A minibinder against a nuclear transport factor 2 family protein

The surface covered by the binder consisted of one helix, several strands and nearby loops of a nuclear transport factor 2 family protein from a Solirubrobacterales bacterium. It mixed aromatic and aliphatic side chains with serines and charged groups. All structures and shifts in binding described here came from computer modelling of the interface, and none was measured.

Target sequence: MSGTEIVMPEIGNNSPRQAWLRDFNIAFIEGEIDRTLGFVAEDITWELVGEGTIEGREGMRAWLQSMAGKTARKVEFHHFITHGRTAAVNGSYEMESGSKFEFCDIYEFTSAASDSPIVNYTSYVVRIQKEE

Starting binder, 72 residues: SYARRLRRIAREFERGDDAYGMHLLSLDIAPLVQEGPEELRRLLEEIEEVFAGMPEVVRAARELADAFERAR

The predicted pose of the binder on its target:
């Protein structure tokens, strides 16, 4: 059970892929493992740029299980940008420590259908607040 | 050795950025599960050393390694 505050921009009725991505990100932040994995392809590649990659839906399951009780204080989403088989979503996290990060996630889907699963998930993450 | 990167990761846990710290740690563990048990064992031994003051992280790392093995 997550206590994370989630701030979402308005997503209109004519943006079904954006609503789909909103739902994915909420499930992810709330730690709803099975629901989250229903959005990703079996062979998903999840990369944190500059740091490394987790392969496969089951690898992502292992990661999500390890995150139980380790949540941000607040996640704020700024933009959802979608086109065909690709999307970008950016925003920020704030941790209980007060540390802030900015992120931009790039998604690739298995097809242009608005509900096709994520096959590549690429995160760019930058720390904003430095200690000391 | 893995120590420099692990100390970087430990600082994330020390400042309370557990989610980010676990994400970074998983990226060290996942590829070694595939490469073989000797390199994974060496990494886990260094994790025990660096994270001696945070036994919950050591336990999570071992559980994560086991879960990645089941996932391959």
């Amino acid at each position: 059970m997550s206590g994370t505050e989630i701030v979402m921009p308005e997503i209109g009725n004519n943006s079904p892929r954006q609503a789909w991505l909103r739902d994915f990100n909420i499930a992810f932040i709330e730690g709803e493992i099975d629901r989250t994995l229903g959005f990703v392809a079996e062979d998903i590649t999840w990369e944190l740029v500059g740091e490394g990659t987790i392969e496969g839906r089951e690898g992502m399951r292992a990661w999500l299980q390890s995150m139980a009780g380790k949540t941000a204080r607040k996640v704020e989403f700024h933009h959802f940008i979608t086109h065909g088989r690709t999307a970008a979503v950016n925003g920020s996290y704030e941790m209980e420590s007060g540390s802030k990060f900015e992120f931009c996630d790039i998604y690739e889907f298995t097809s242009a259908a608005s509900d096709s699963p994520i096959v590549n998930y690429t995160s760019y993450v930058v720390r904003i607040q430095k200690e000391e | 050795s893995y120590a420099r990167r692990l100390r970087r990761i430990a600082r994330e846990f020390e400042r309370g950025d557990d989610a980010y710290g676990m994400h970074l740690l998983s990226l060290d563990i996942a590829p070694l599960v595939q490469e073989g048990p000797e390199e994974l064992r060496r990494l886990l031994e260094e994790i025990e050393e660096v994270f001696a003051g945070m036994p919950e992280v050591v336990r999570a790392a071992r559980e994560l390694a086991d879960a990645f093995e089941r996932a391959r």

At the start, the binder's second helix laid H23 against target W46, L48 and W63, and L27 against target L48 and the stretch from E51 to I54. The first helix formed salt bridges with target E51 and R127, and the fourth rested on the target's helix around A62. Each new design was made from the best design so far, with changes only in the binder.

The first design, R15->E in the first helix, decreased predicted affinity. The arginine had rested against target R127 despite their like charges, while making a backbone hydrogen bond to target S97. Glutamate kept that bond but left R127, so the arginine's packing may have been worth more than relief from charge repulsion.

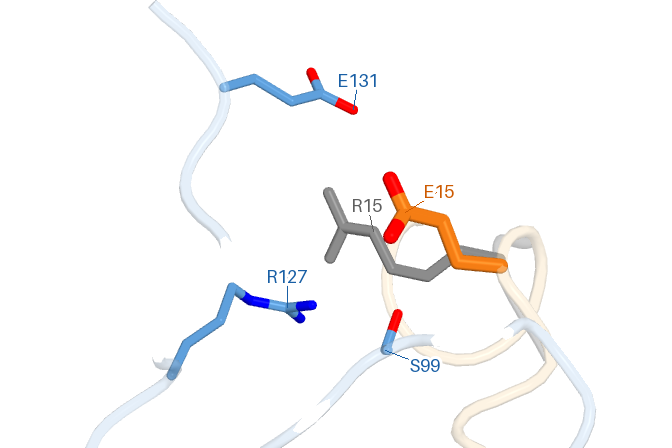
R15->E with target S99, R127 and E131, showing the old side chain in gray, the new one in orange and target residues in blue. The close-ups each come from a single predicted structure, whose polar contacts are dashed; only those that persist from model to model count as bonds in the text.

Predicted affinity also decreased with L24->I in the second helix. Both isomers lay against target E51, so the contacts did not explain the loss. Isoleucine branches closer to the backbone, which may have suited this helical site less well.

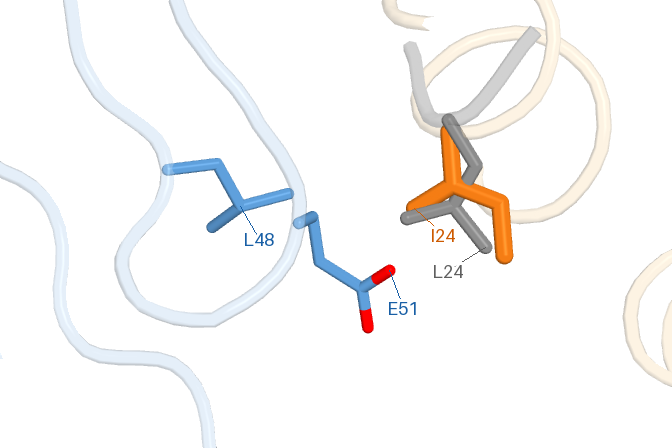
L24->I beside target L48 and E51.

S26->D, further along that helix, lowered predicted affinity. Serine had hydrogen bonded to target W63. Aspartate kept that bond, pressed against the same tryptophan and also bonded to target S66. One possible reading is that placing a charge beside an aromatic surface cost more than the added contacts returned.

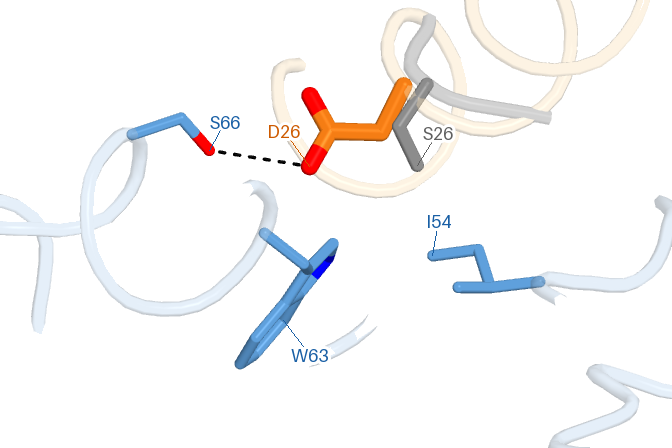
S26->D among target I54, W63 and S66.

With A30->G in the second helix, predicted affinity went down. Alanine had only grazed target T53, and glycine made no lasting contact. Removing the methyl group may have mattered both at the interface and within the binder, since glycine tends to loosen a helix.

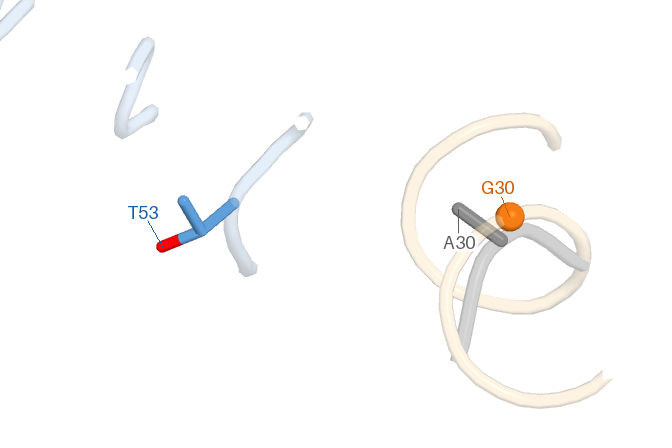
A30->G next to target T53.

L24->N brought a large decrease in predicted affinity. Leucine had leaned on target E51, but with asparagine the binder could not be placed reliably on the target. Together with the isoleucine result, this suggested that both the shape and the nonpolar character of leucine mattered.

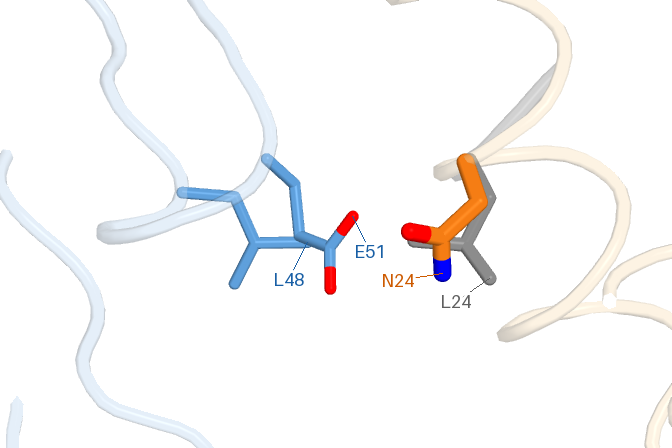
L24->N with target L48 and E51.

E12->T in the first helix left predicted affinity essentially unchanged. The shorter, neutral threonine gave up the salt bridge to target R127, and binder D17 lost its own bridge to that arginine too. Charge pairing there apparently contributed little, and the change was not carried forward.

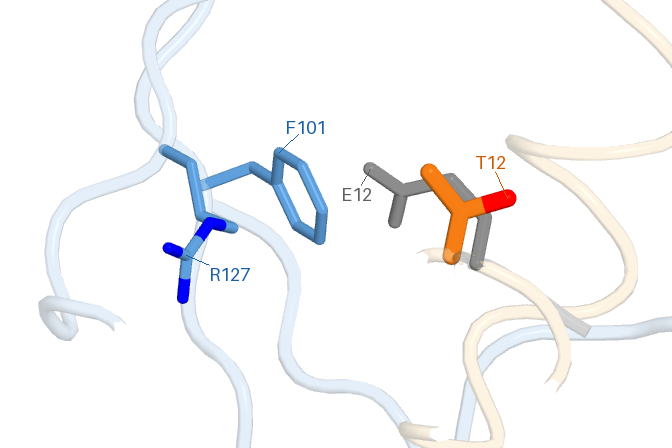
E12->T near target F101 and R127.

The design with R5->Y, early in the first helix, had decreased predicted affinity. Arginine had paired with the negative charge of target E51, whereas tyrosine found no consistent partner. The lost salt bridge was one possible cause, though an effect of tyrosine on the binder itself could not be excluded.

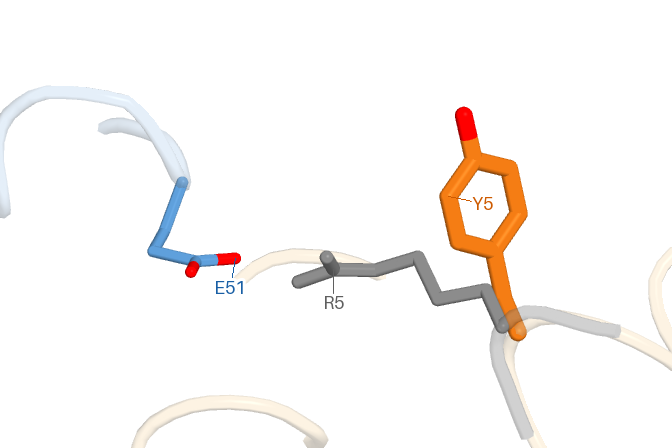
R5->Y beside target E51.

R15->S reduced predicted affinity. Serine merely brushed target S97, without the arginine's backbone hydrogen bond to it or the contact with target R127. As glutamate had also lost R127, the reach of arginine seemed useful here. The starting sequence remained the best design so far.

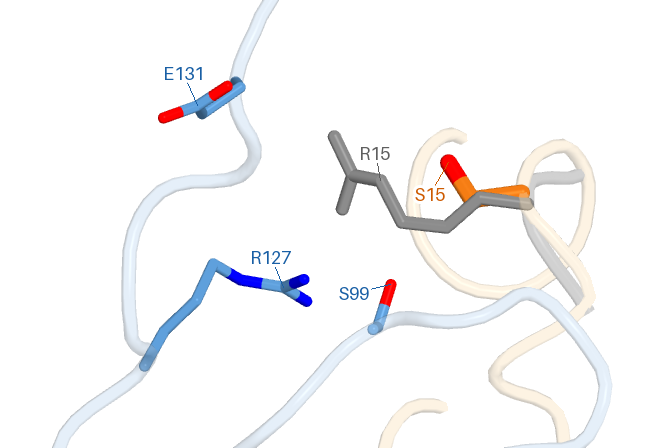
R15->S with target S99, R127 and E131.

A30->H produced a large increase in predicted affinity. Where alanine had hardly reached target T53, histidine lay against target I54 and hydrogen bonded to the backbone of target E55. Its ring offers both a flat face and polar nitrogens, which plausibly suited a strand presenting a nonpolar side chain beside available backbone groups. Binder A19 also met target K70, but that contact had appeared in several weaker designs. This became the best design so far.

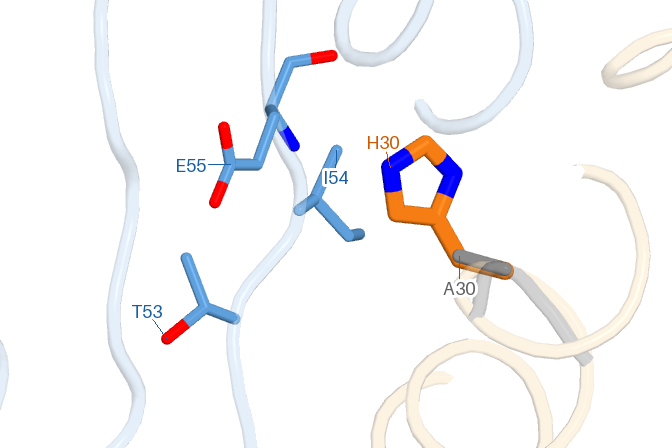
A30->H alongside target T53, I54 and E55.

Adding Q34->R to the H30 design made no appreciable difference to predicted affinity. Neither side chain at this second-helix position held a contact with the target, so the new charge presumably had little to act on. Q34 was retained.

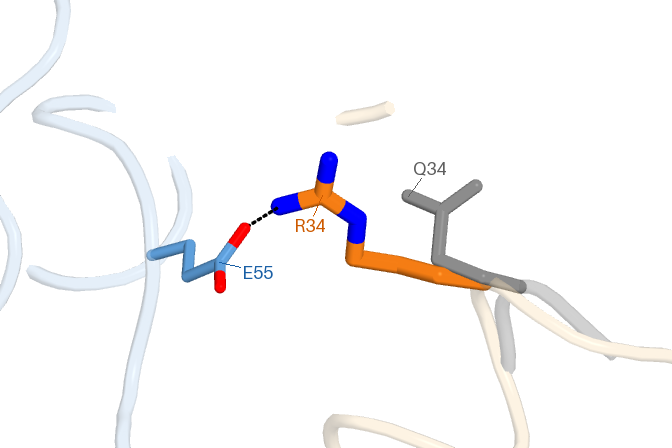
Q34->R with target E55.

The next design combined R15->E, D17->E, L27->M and A67->E, and predicted affinity decreased sharply. No dependable bound arrangement emerged. Beforehand, the binder's loop residue D17 had touched target M95, hydrogen bonded to target S97 and S99, and paired with target R127. Binder L27 had covered the target's strands, and binder A67 had sat against target A62. R15->E had already been unfavorable alone, but the share of each change could not be separated.

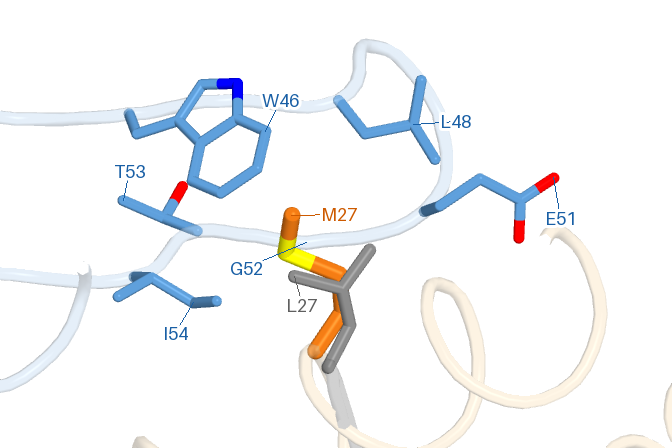
L27->M among target W46, L48, E51, G52, T53 and I54.

Predicted affinity fell steeply with S26->K. Serine had supplied a hydrogen bond to target W63, while the lysine design had no trustworthy position on the target. Since both a negative and a positive replacement had fared worse, the site probably preferred a small, uncharged side chain.

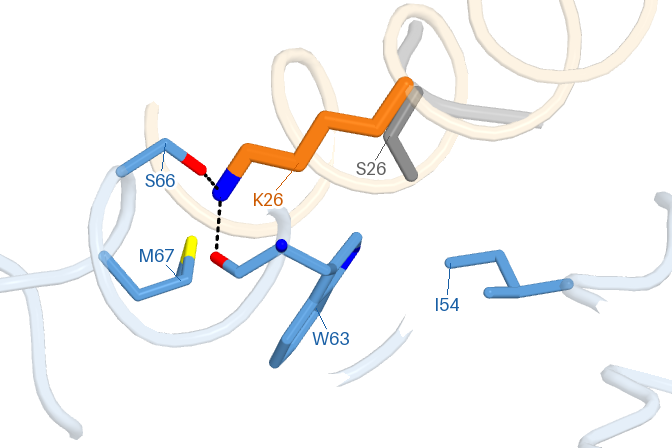
S26->K with target I54, W63, S66 and M67.

F68->L in the fourth helix greatly decreased predicted affinity. The phenyl ring had spanned target I54, G59 and A62, linking strand and helix, whereas leucine reached only A62. Binder S26 also lost its hydrogen bond to target W63. The broad ring likely filled space beside the target's glycine that leucine could not.

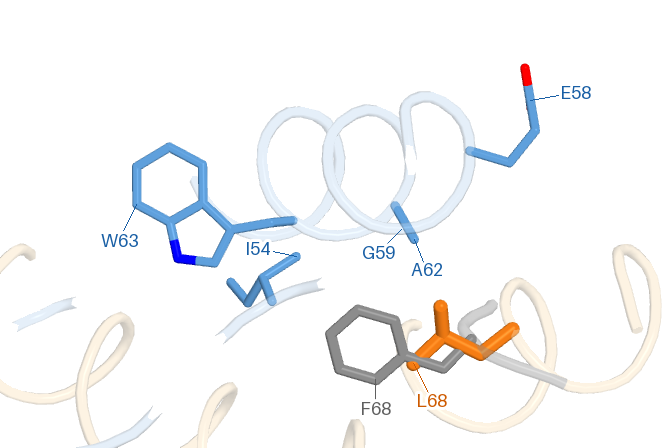
F68->L among target I54, E58, G59, A62 and W63.

Together, A3->L, D28->E, L32->A and D66->E increased predicted affinity. None of these positions, spread over the first, second and fourth helices, had a stable target contact before or after, and binder R5 even lost its salt bridge to target E51. The contacts therefore did not explain the gain, which may have arisen within the binder's fold. All four changes passed into the best design so far, with none individually credited.

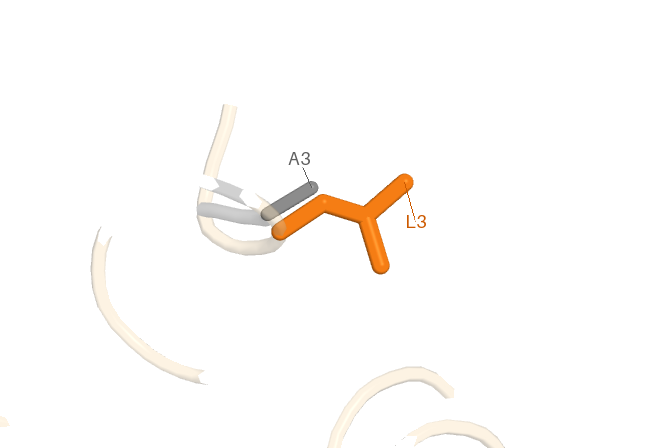
A3->L, with no target residue near enough to be drawn.

A large decrease in predicted affinity followed R8->K, D18->E, A67->Q and A71->L. Lysine lost the arginine's salt bridge to target E51, and glutamine only skimmed target A62 and Q65 where alanine had sat against A62. Binder positions 18 and 71 still touched target K70 and E58, respectively. Binder H30 lost its bond to the target E55 backbone, and binder F68 left target I54. Bulkier fourth-helix residues may have shifted the binder, although no change was tested alone.

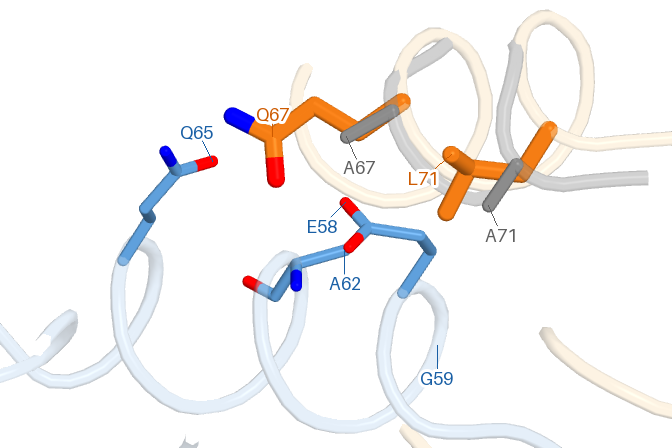
A71->L and A67->Q with target E58, G59, A62 and Q65.

Combining M22->R, S26->D, L64->M and A71->I also cut predicted affinity heavily. Arginine kept the methionine's contact with target M67 but lost target K70, and aspartate again bonded to target W63 and S66. Binder position 64 traded target S66 for W63, while position 71 stayed on target E58. Once more, binder H30 lost its backbone bond and binder F68 lost target I54, and binder A67 also left target A62. The aspartate had been unfavorable alone, but any of the other changes could have added to the loss.

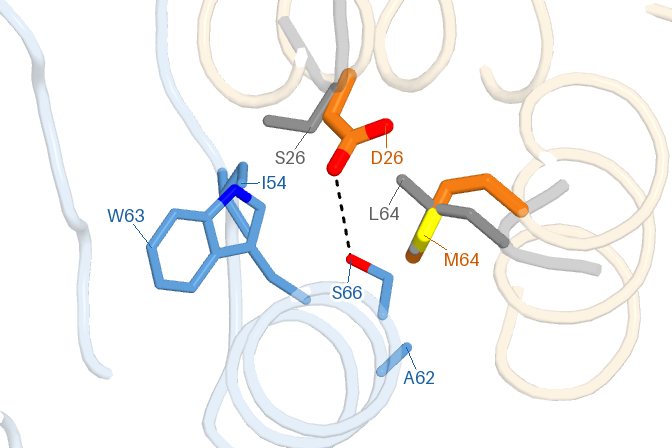
L64->M and S26->D with target I54, A62, W63 and S66.

P31->A in the second helix increased predicted affinity. Neither residue engaged the target, but the neighboring binder H30 gained a hydrogen bond to the backbone of target T53 and settled against target E55. Proline interrupts a helix's hydrogen bonding, so replacing it may have let the histidine sit better along the strand. The change joined the best design so far.

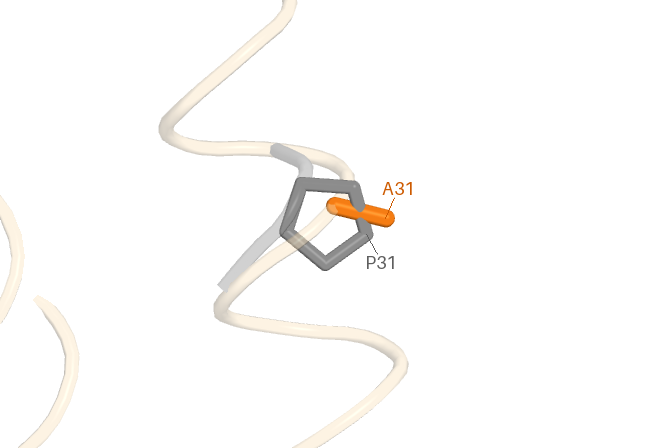
P31->A, with no target residue close enough to show.

Predicted affinity held about level with E12->Y. The salt bridge to target R127 gave way to packing of the ring against target F101 and R127, and binder Y20 gained contact with target V125. Like the threonine result, this pointed to a tolerant position. The change was not kept.

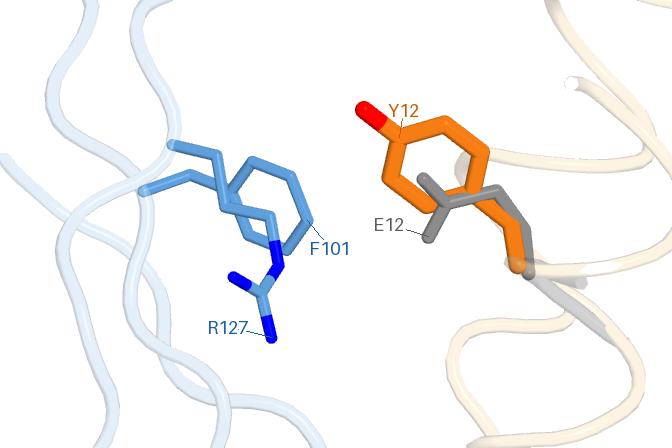
E12->Y beside target F101 and R127.

With R15->L, D17->S, D18->S and Y20->W, predicted affinity decreased greatly, and the complex could not be modelled with confidence. The changes replaced the residues lying against target R127, K70 and F101, as well as the aspartate bonded to target S97 and S99. Lost polar contacts or crowding by tryptophan were plausible causes, but could not be told apart.

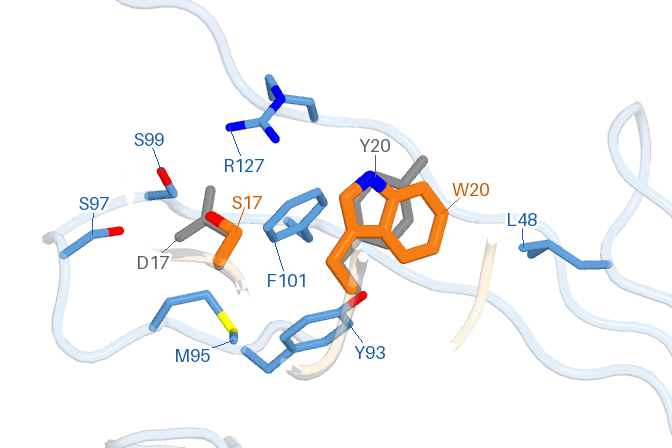
Y20->W and D17->S laid onto the earlier design's pose, with target L48, Y93, M95, S97, S99, F101 and R127.

The best design overall carried A3->L, D28->E, A30->H, P31->A, L32->A and D66->E. Its predicted affinity was far higher than that of the start, and its interface was modelled with confidence.

Final binder: SYLRRLRRIAREFERGDDAYGMHLLSLEIHAAVQEGPEELRRLLEEIEEVFAGMPEVVRAARELAEAFERAR

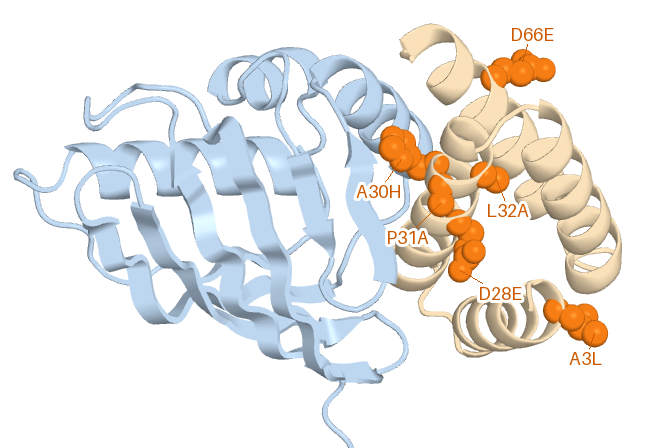
The whole final complex, with the target in pale blue, the binder in pale orange and side chains that differ from the start as orange spheres.

The predictions favored an interface carried by the binder's second helix and supported by its fourth. The clearest gain came from histidine at binder position 30, covering target I54 and bonding to the strand's backbone, with alanine preferred over proline next to it. They also favored leucine at binder position 24, a small neutral serine at 26 facing target W63, and phenylalanine at 68 bridging the target's strand and helix. Binder H23 and L27 covered the nonpolar patch around target L48, and binder D17 bonded to target S97 and S99, although none of these was tested alone.

On the binder's first helix, the predictions preferred arginine at 5 and 15 to the replacements tried, while position 12 accepted quite different side chains. They argued against charge at 26, isoleucine or asparagine at 24, glycine at 30 and the smaller leucine at 68. Larger residues in place of the alanines at 67 and 71 also looked risky, though that evidence came only from combined changes.